# Side-chain substitutions in a nanobody against a helix-turn-helix protein

The target is a helix-turn-helix type 11 domain-containing protein from Gammaproteobacteria, and the sequence used may be just one domain of it. The site takes in the end of a helix, the loop that follows, nearby strand and loop residues, and the C-terminal tail.

Target sequence: MTALSKTRSSFYRRLYVAHLIDQGITSIPALVKATGMPRRTAQDTLTALEELHIECRFIAEPGQRHNIGHYAIENWGPIDPQWVGDHAHQLREALDYPPIDSV

Starting nanobody: QVQLVESGGSLVQPGGSLRLSCAASGRTSNIRTIGWFRQAPGKEREFVAAITGVYGPTNYADSAKGRFTLSRDNTKNTVYLQMNSLKPDDTAVYYCAAALRAVPNLRPEDVDYWGQGTQVTVSS

In silico complex, binder last:
């Protein structure tokens, strides 16, 4: 597998993380478990989604502590979620992340 | 833009089994959460089971866990609810429900599309 430039790697990670959230991996611990990325990388990637106009928000669980809830992609902005989904395995492989079992 | 059509509701004896189907059509690629609710006479619509996205877990209500199995055939845009060990308390109209967002704890207010429902009757 060919190493990615920093710019391409960062862009691919943002797409892939948004896809994972949109498809059911909706917490930082779940993202870390699924990808093996450092927790700080997951946090930074979530913050960076706004720079692409991808709206990702944390939704607190009603009647629970504030840190209990999930992330949701509310708007993909200019990014086509179908394209990202169709290319998810290529994004994953380029980032050297492990496969994720699907339901 | 999305239509959900349930089938398989029937009259069944206690201890019996039944398989419900929900076929989704239209812009189904936008669906992120799909599952089942039910509503017994005089009660509020309650969650039964749902699948969240490609990677999310299948979640079951406590009343369904161990007896019901939710499965999906992505090639047919169809979900199935296999209901075993049926009890009179399972009598209800069962509704297919879909949300455009990945929602791990699906509530009625999160649902963007409802089916028309299929009647399940478990005679005592």
């Amino acid at each position: 597998m060919t190493a990615l430039s920093k710019t391409r790697s960062s862009f691919y990670r943002r797409l892939y993380v948004a896809h994972l959230i949109d498809q059911g991996i909706t917490s930082i611990p779940a993202l870390v478990k699924a990808t093996g990325m450092p927790r700080r990388t997951a946090q930074d990637t979530l913050t960076a989604l706004e720079e692409l106009h991808i709206e990702c928000r944390f939704i607190a669980e009603p009647g629970q502590r504030h840190n209990i809830g999930h992330y949701a992609i509310e708007n993909w902005g200019p990014i086509d979620p179908q394209w990202v989904g169709d290319h998810a395995h290529q994004l994953r492989e380029a980032l050297d992340y492990p496969p994720i079992d699907s339901v | 833009q999305v239509q959900l059509v349930e089938s398989g509701g029937s009259l069944v004896q206690p201890g019996g089994s039944l398989r419900l189907s929900c076929a989704a059509s239209g812009r189904t690629s936008n669906i992120r959460t799909i599952g089942w609710f039910r509503q017994a006479p005089g009660k509020e619509r309650e969650f039964v089971a749902a699948i969240t996205g490609v990677y999310g877990p299948t979640n079951y209500a406590d009343s369904a866990k161990g007896r019901f199995t939710l499965s999906r055939d992505n090639t047919k845009n169809t979900v199935y609810l296999q209901m075993n060990s049926l009890k009179p308390d399972d009598t209800a109209v069962y509704y297919c429900a879909a949300a455009l967002r990945a929602v791990p704890n699906l509530r009625p207010e999160d649902v963007d599309y409802w089916g028309q429902g299929t009647q399940v009757t478990v005679s005592s």

All structures and outcomes here come from computation, not measurement. Residues are numbered sequentially along each chain, without an antibody numbering scheme.

The starting nanobody touches the target with all three binding loops: CDR1 at Asp22, CDR2 around Gln23 and the tail, and CDR3 at Pro62, His70 and Glu74. Each mutant is built from and compared with the reference, the best design so far.

## Gly56 to Glu

The binder's Gly56, in CDR2, makes a backbone-to-backbone hydrogen bond with the target's Gln23. What happens when it becomes glutamate?

Computed binding drops sharply, and the mutant cannot be placed reliably on the target. Glycine needs little room and allows unusual backbone angles, and this loop may depend on either property.

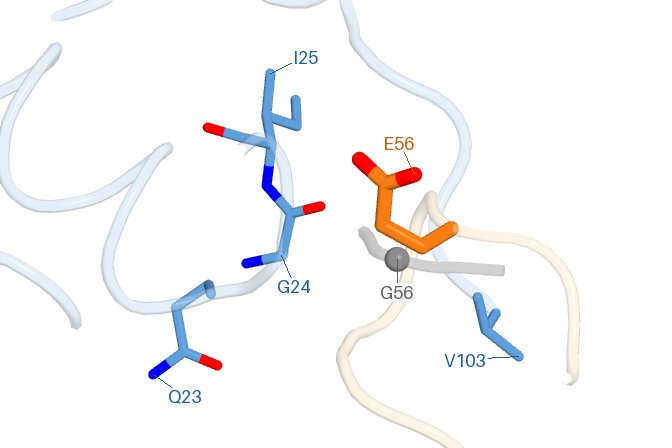
Gly56 to Glu, laid onto the reference pose near target Gln23, Gly24, Ile25 and Val103, with the old side chain gray, the new one orange and target residues blue. Throughout, dashed lines are the polar contacts of just the one model drawn; some don't hold up in repeat predictions, and the text doesn't count them.

## Arg32 to Lys

In CDR1, the binder's Arg32 lies against the target's Asp22 and forms a salt bridge with it. How does lysine compare?

The modelled interaction gets weaker. Lysine keeps both the packing and the salt bridge, so the contacts do not explain the loss. Arginine's broad guanidinium group may simply pair better with a carboxylate.

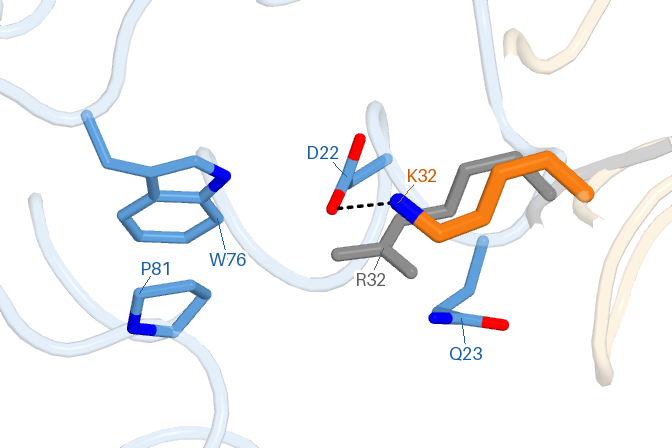
Arg32 to Lys, with target Asp22, Gln23, Trp76 and Pro81.

## Pro57 to Ile

The binder's Pro57, in CDR2, has no lasting contact with the target. What does isoleucine do here?

Computed binding goes up, and this mutant becomes the reference. Ile57 packs against the target's Gly24. Meanwhile, backbone-to-backbone hydrogen bonds disappear between binder Val54 and target Gln23 and Val103, and between binder Tyr55 and Gln23. The new nonpolar contact, perhaps helped by a less constrained backbone, seems to outweigh them.

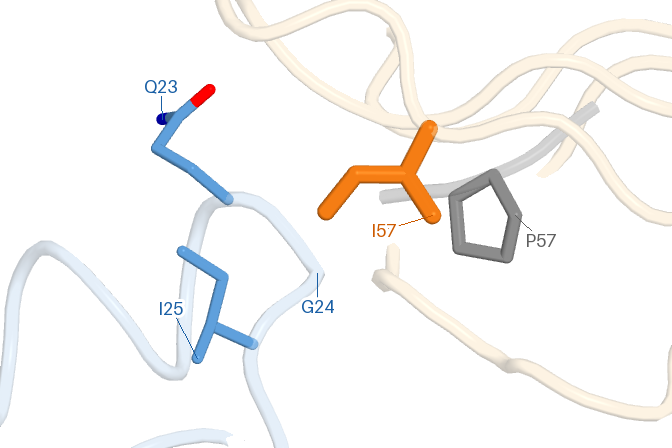
Pro57 to Ile, with target Gln23, Gly24 and Ile25.

## Val54 to Ile

The binder's Val54, in CDR2, rests on the target's Gln23 and hydrogen-bonds to it through its own backbone. What follows from the extra carbon of isoleucine?

Predicted binding goes down. Ile54 makes the same contacts, which leaves the cause unclear, though valine may already fill the available space.

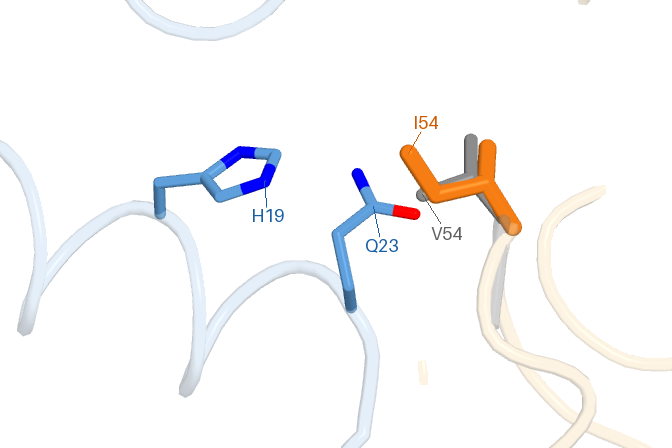
Val54 to Ile, with target His19 and Gln23.

## Asn105 to Val

In CDR3, the binder's Asn105 only grazes the target's Glu61. How does a nonpolar valine fare?

The result is a weaker modelled interaction. Val105 makes no consistent contact, and binder Arg32 stops packing against target Asp22. Asparagine may help shape CDR3, so that replacing it shifts the whole nanobody.

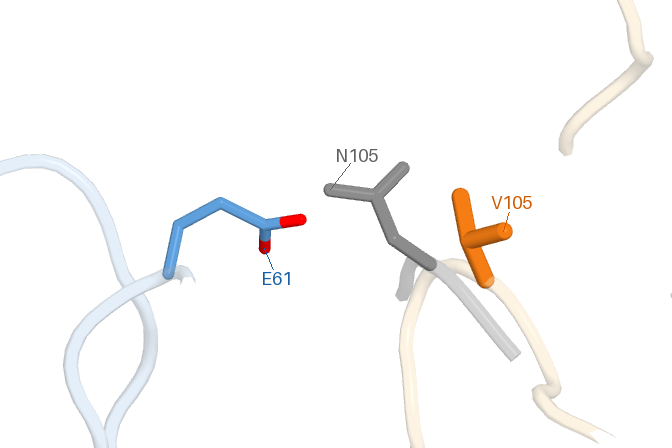
Asn105 to Val, with target Glu61.

## Arg32 to Tyr

In the current reference, binder Arg32 hydrogen-bonds to the backbone of target Asp22, besides packing and pairing with its side chain. What is the effect of tyrosine?

Computed binding falls steeply, and no dependable bound arrangement emerges. Tyrosine is large and can donate a hydrogen bond, but it probably lacks what matters here, a positive charge on a flexible arm.

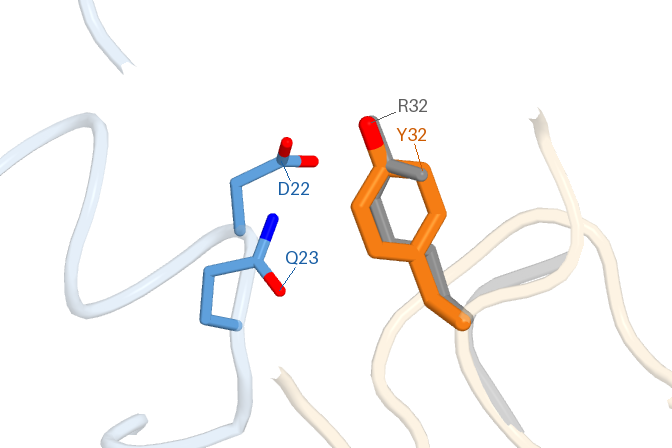
Arg32 to Tyr, laid onto the reference pose near target Asp22 and Gln23.

## Gly56 to Tyr

With Ile57 beside it, the binder's Gly56 has no persistent target contact. What if it becomes tyrosine?

The modelled interaction gets much weaker. Tyr56 merely brushes the target's Ser102 and Val103, while binder Arg32 loses its packing on target Asp22. Both a charged side chain and a neutral one now fare badly here, which suggests a problem of space or backbone shape.

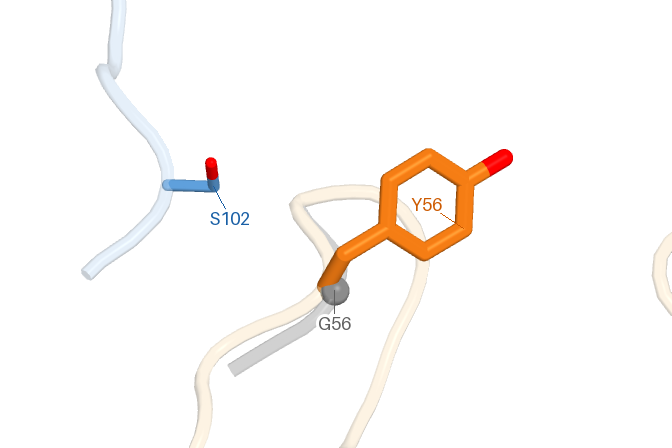
Gly56 to Tyr, with target Ser102.

## Gly53 to Arg

The binder's Gly53, in CDR2, makes only glancing contact with the target's Gln23. How does the design respond to arginine?

Computed binding goes down by a wide margin. Arg53 finds no regular partner. Binder Ala102 now packs against target Gln23, but Arg32 loses its packing and salt bridge with target Asp22, and Val54 loses its hydrogen bond to Gln23. The long side chain appears to push the nanobody out of position.

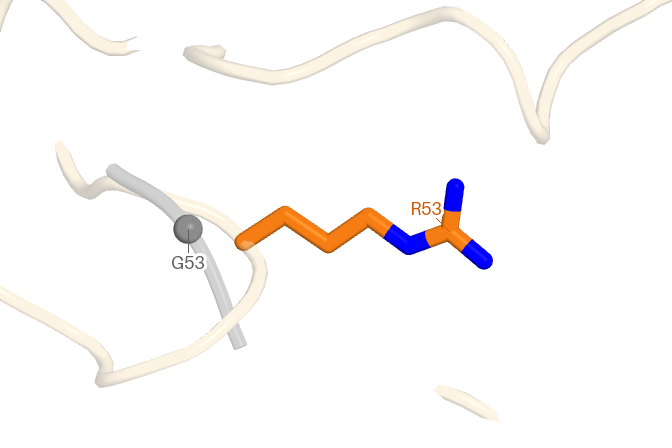
Gly53 to Arg, with the old binder laid onto the new pose and no target residue close enough to draw.

## Tyr55 to Trp

The binder's Tyr55, in CDR2, nestles against the target's His19, Leu20, Gln23 and Ile100, and hydrogen-bonds to His19. What does tryptophan do in its place?

Predicted binding is far lower, and the complex has no trustworthy pose. Tryptophan is bulkier and lacks the hydroxyl, so it may neither fit this recess nor reproduce the bond to His19.

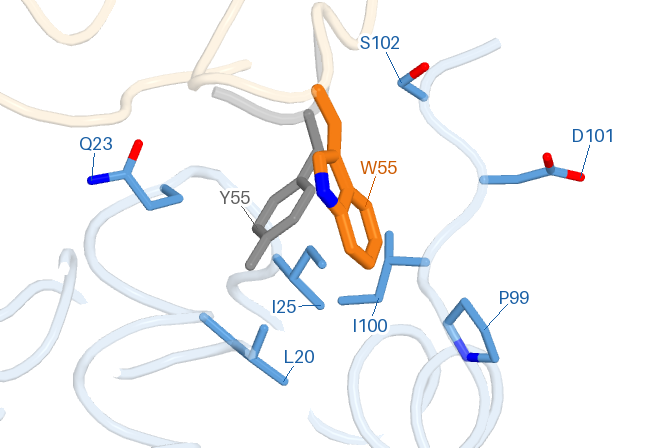
Tyr55 to Trp, laid onto the reference pose near target Leu20, Gln23, Ile25 and Pro99 to Ser102.

## Gly53 to Asn

Binder Gly53 just reaches target Gln23. What happens with asparagine, which is smaller than arginine and uncharged?

Again the modelled interaction weakens greatly. Asn53 holds no target contact, and the losses match those with arginine: Arg32 leaves target Asp22, and Val54 loses its bond to Gln23. Binder Ile51 and Ala102 gain packing on target Val103 and Gln23, respectively. Such similar disruption from different side chains suggests a need for glycine's small size or flexibility.

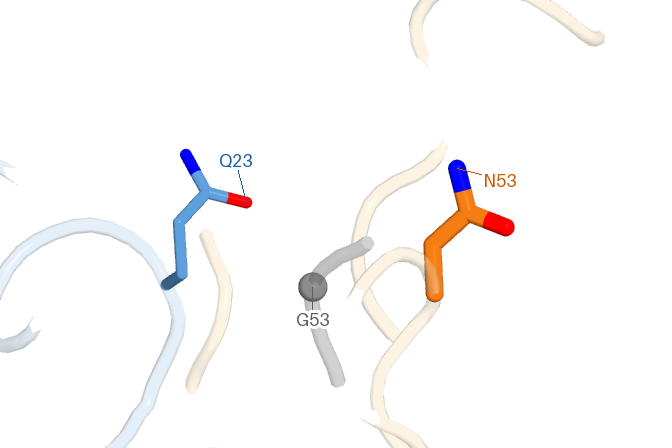
Gly53 to Asn, with target Gln23.

## Pro104 to Leu

In CDR3, the binder's Pro104 sits against the target's His70. How does leucine compare?

Computed binding decreases. Leu104 leaves His70 and only skims target Gly24 and Thr26. Binder Ala102 gains packing on target Gln23, but Arg32 and Ile57 lose theirs on target Asp22 and Gly24. Proline's compact ring probably both suits the histidine and steadies the loop.

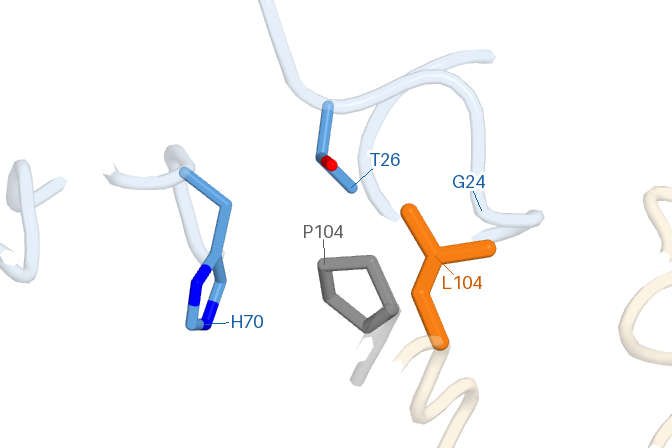
Pro104 to Leu, with target Gly24, Thr26 and His70.

## Asp112 to Ala

The binder's Asp112, in CDR3, makes no sustained contact with the target. What comes of trimming it to alanine?

The modelled interaction gets stronger, and this mutant, which also carries Ile57, becomes the reference. Ala112 has no steady contact either, so the effect is presumably indirect. Losing a negative charge might favor approach to a site containing Asp22 and Glu74, or might alter how CDR3 folds.

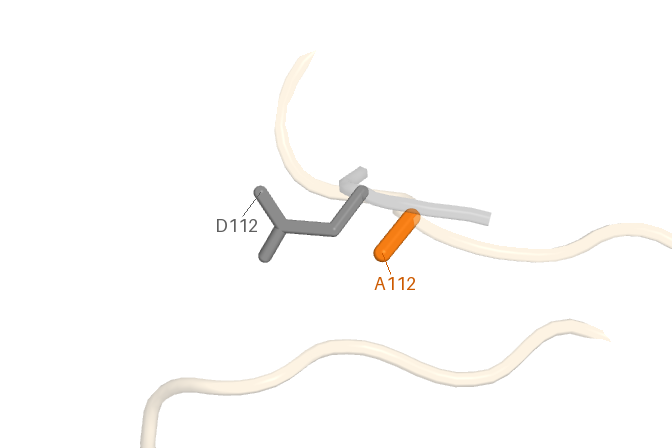
Asp112 to Ala, with no target residue close enough to draw.

## Thr58 to Lys

The binder's Thr58, in CDR2, lightly touches the target's Val103. What does a long, positive lysine do?

Computed binding stays about level, and the reference is kept. Lys58 has the same faint contact with Val103. The position probably lies at the rim, where a side chain can extend into solvent.

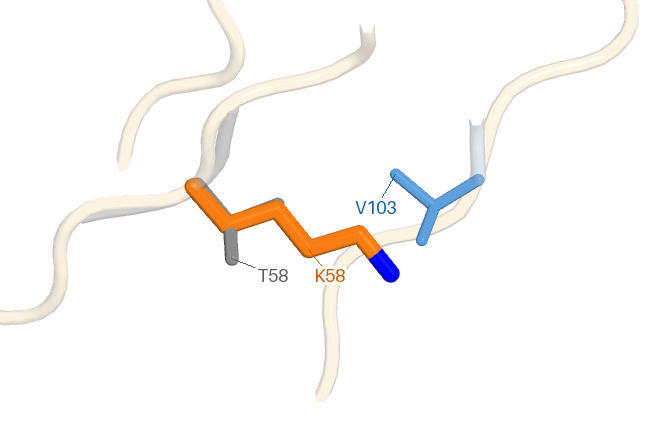
Thr58 to Lys, with target Val103.

## Arg32 to Asn

Binder Arg32 still packs and forms a salt bridge with target Asp22. How does a short, neutral asparagine fare?

A large fall in computed binding follows. Asn32 does not hold on to the target, binder Ile57 comes away from target Gly24, and binder Arg101 loses a hydrogen bond to the backbone of target Ile73. With lysine costing less than tyrosine or asparagine, positive charge looks like the main requirement, best supplied by arginine.

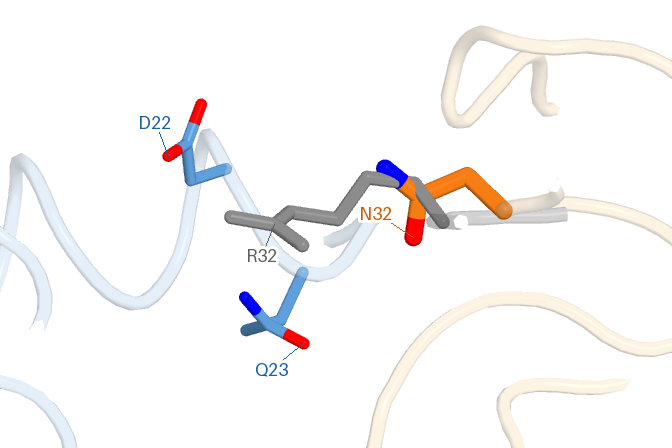
Arg32 to Asn, with target Asp22 and Gln23.

## Arg107 to Gln

In the reference, the binder's Arg107, in CDR3, only just meets the target's Pro62. What happens when it becomes glutamine?

The modelled interaction is essentially unchanged, so the substitution is not carried forward. Gln107 has no stable contact, and binder Ile57 loses the packing it has on target Ile25 in the reference. Unlike Arg32, this arginine has no acidic partner on the target, which may be why its charge is dispensable.

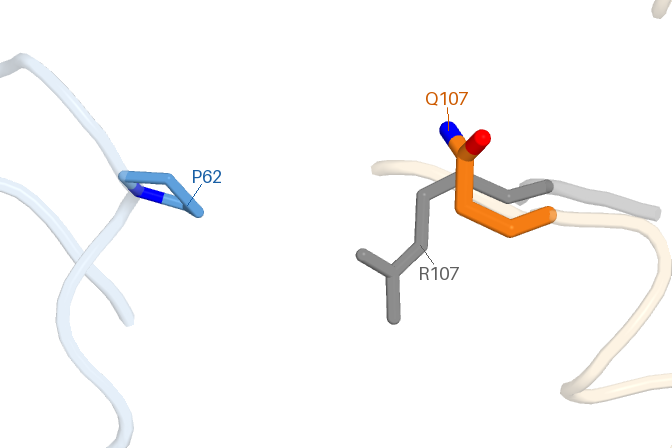
Arg107 to Gln, with target Pro62.

## Gly56 to Asp

Binder Gly56 now sits just within reach of target Val103. What is the effect of aspartate, shorter than glutamate or tyrosine?

Predicted binding goes far down. Asp56 makes no lasting contact, and binder Arg101 loses its hydrogen bond to the backbone of target Ile73. Every replacement tried here is costly, consistent with a turn that relies on glycine.

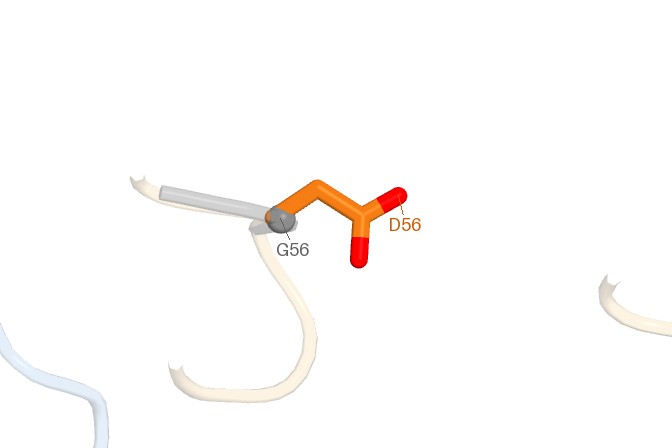
Gly56 to Asp, with no target residue close enough to draw.

## Val54 to Asn

Binder Val54 packs against target Gln23 and bonds to it through the backbone. How does asparagine, similar in size but polar, compare?

The modelled interaction becomes much weaker. Asn54 keeps both contacts, but binder Tyr55 and Ile57 lose their packing on target Leu20 and Gly24. Since isoleucine costs less, a branched nonpolar side chain probably helps position the neighboring residues, with valine the better size.

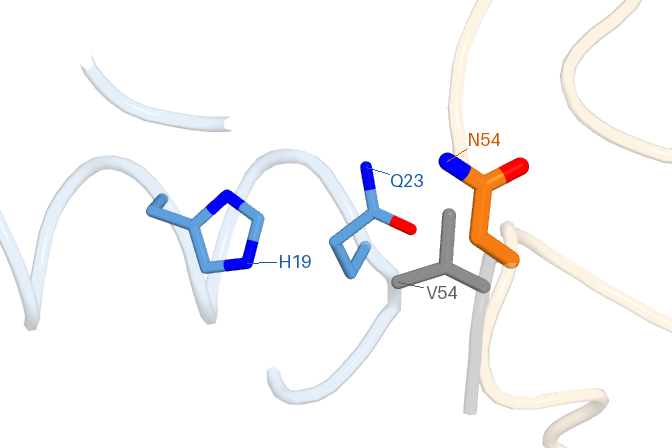
Val54 to Asn, with target His19 and Gln23.

## What this target wants from a binder

The best design carries Pro57 to Ile and Asp112 to Ala. Its computed binding is far above that of the starting nanobody, although its predicted interface is only moderately confident.

Final sequence: QVQLVESGGSLVQPGGSLRLSCAASGRTSNIRTIGWFRQAPGKEREFVAAITGVYGITNYADSAKGRFTLSRDNTKNTVYLQMNSLKPDDTAVYYCAAALRAVPNLRPEDVAYWGQGTQVTVSS

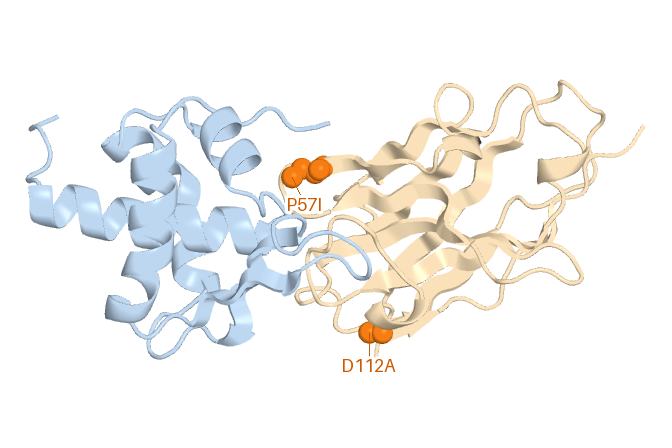
The whole final complex, with the target pale blue, the binder pale orange and the substituted side chains, Ile57 and Ala112, as orange spheres.

The predictions favor an interface built around the target's helix end. The binder's Arg32 pairs with Asp22, its compact Val54 rests on Gln23, and its Tyr55 fits among His19, Leu20, Gln23 and Ile100. A nonpolar isoleucine at binder position 57 covers the target's Gly24 and Ile25.

In CDR3, they favor keeping Pro104 against target His70, retaining Asn105, and having alanine rather than aspartate at 112. Binder Arg101 engages target Ile73 and Glu74, though no mutant tests it. Binder positions 58 and 107 each tolerate the polar substitution tried.

The changes to avoid, on these predictions, are removing the charge at binder position 32, making 54 polar, enlarging 54 or 55, and adding side chains at Gly53 or Gly56. Those glycines hardly touch the target, yet they appear to let the residues around them reach it.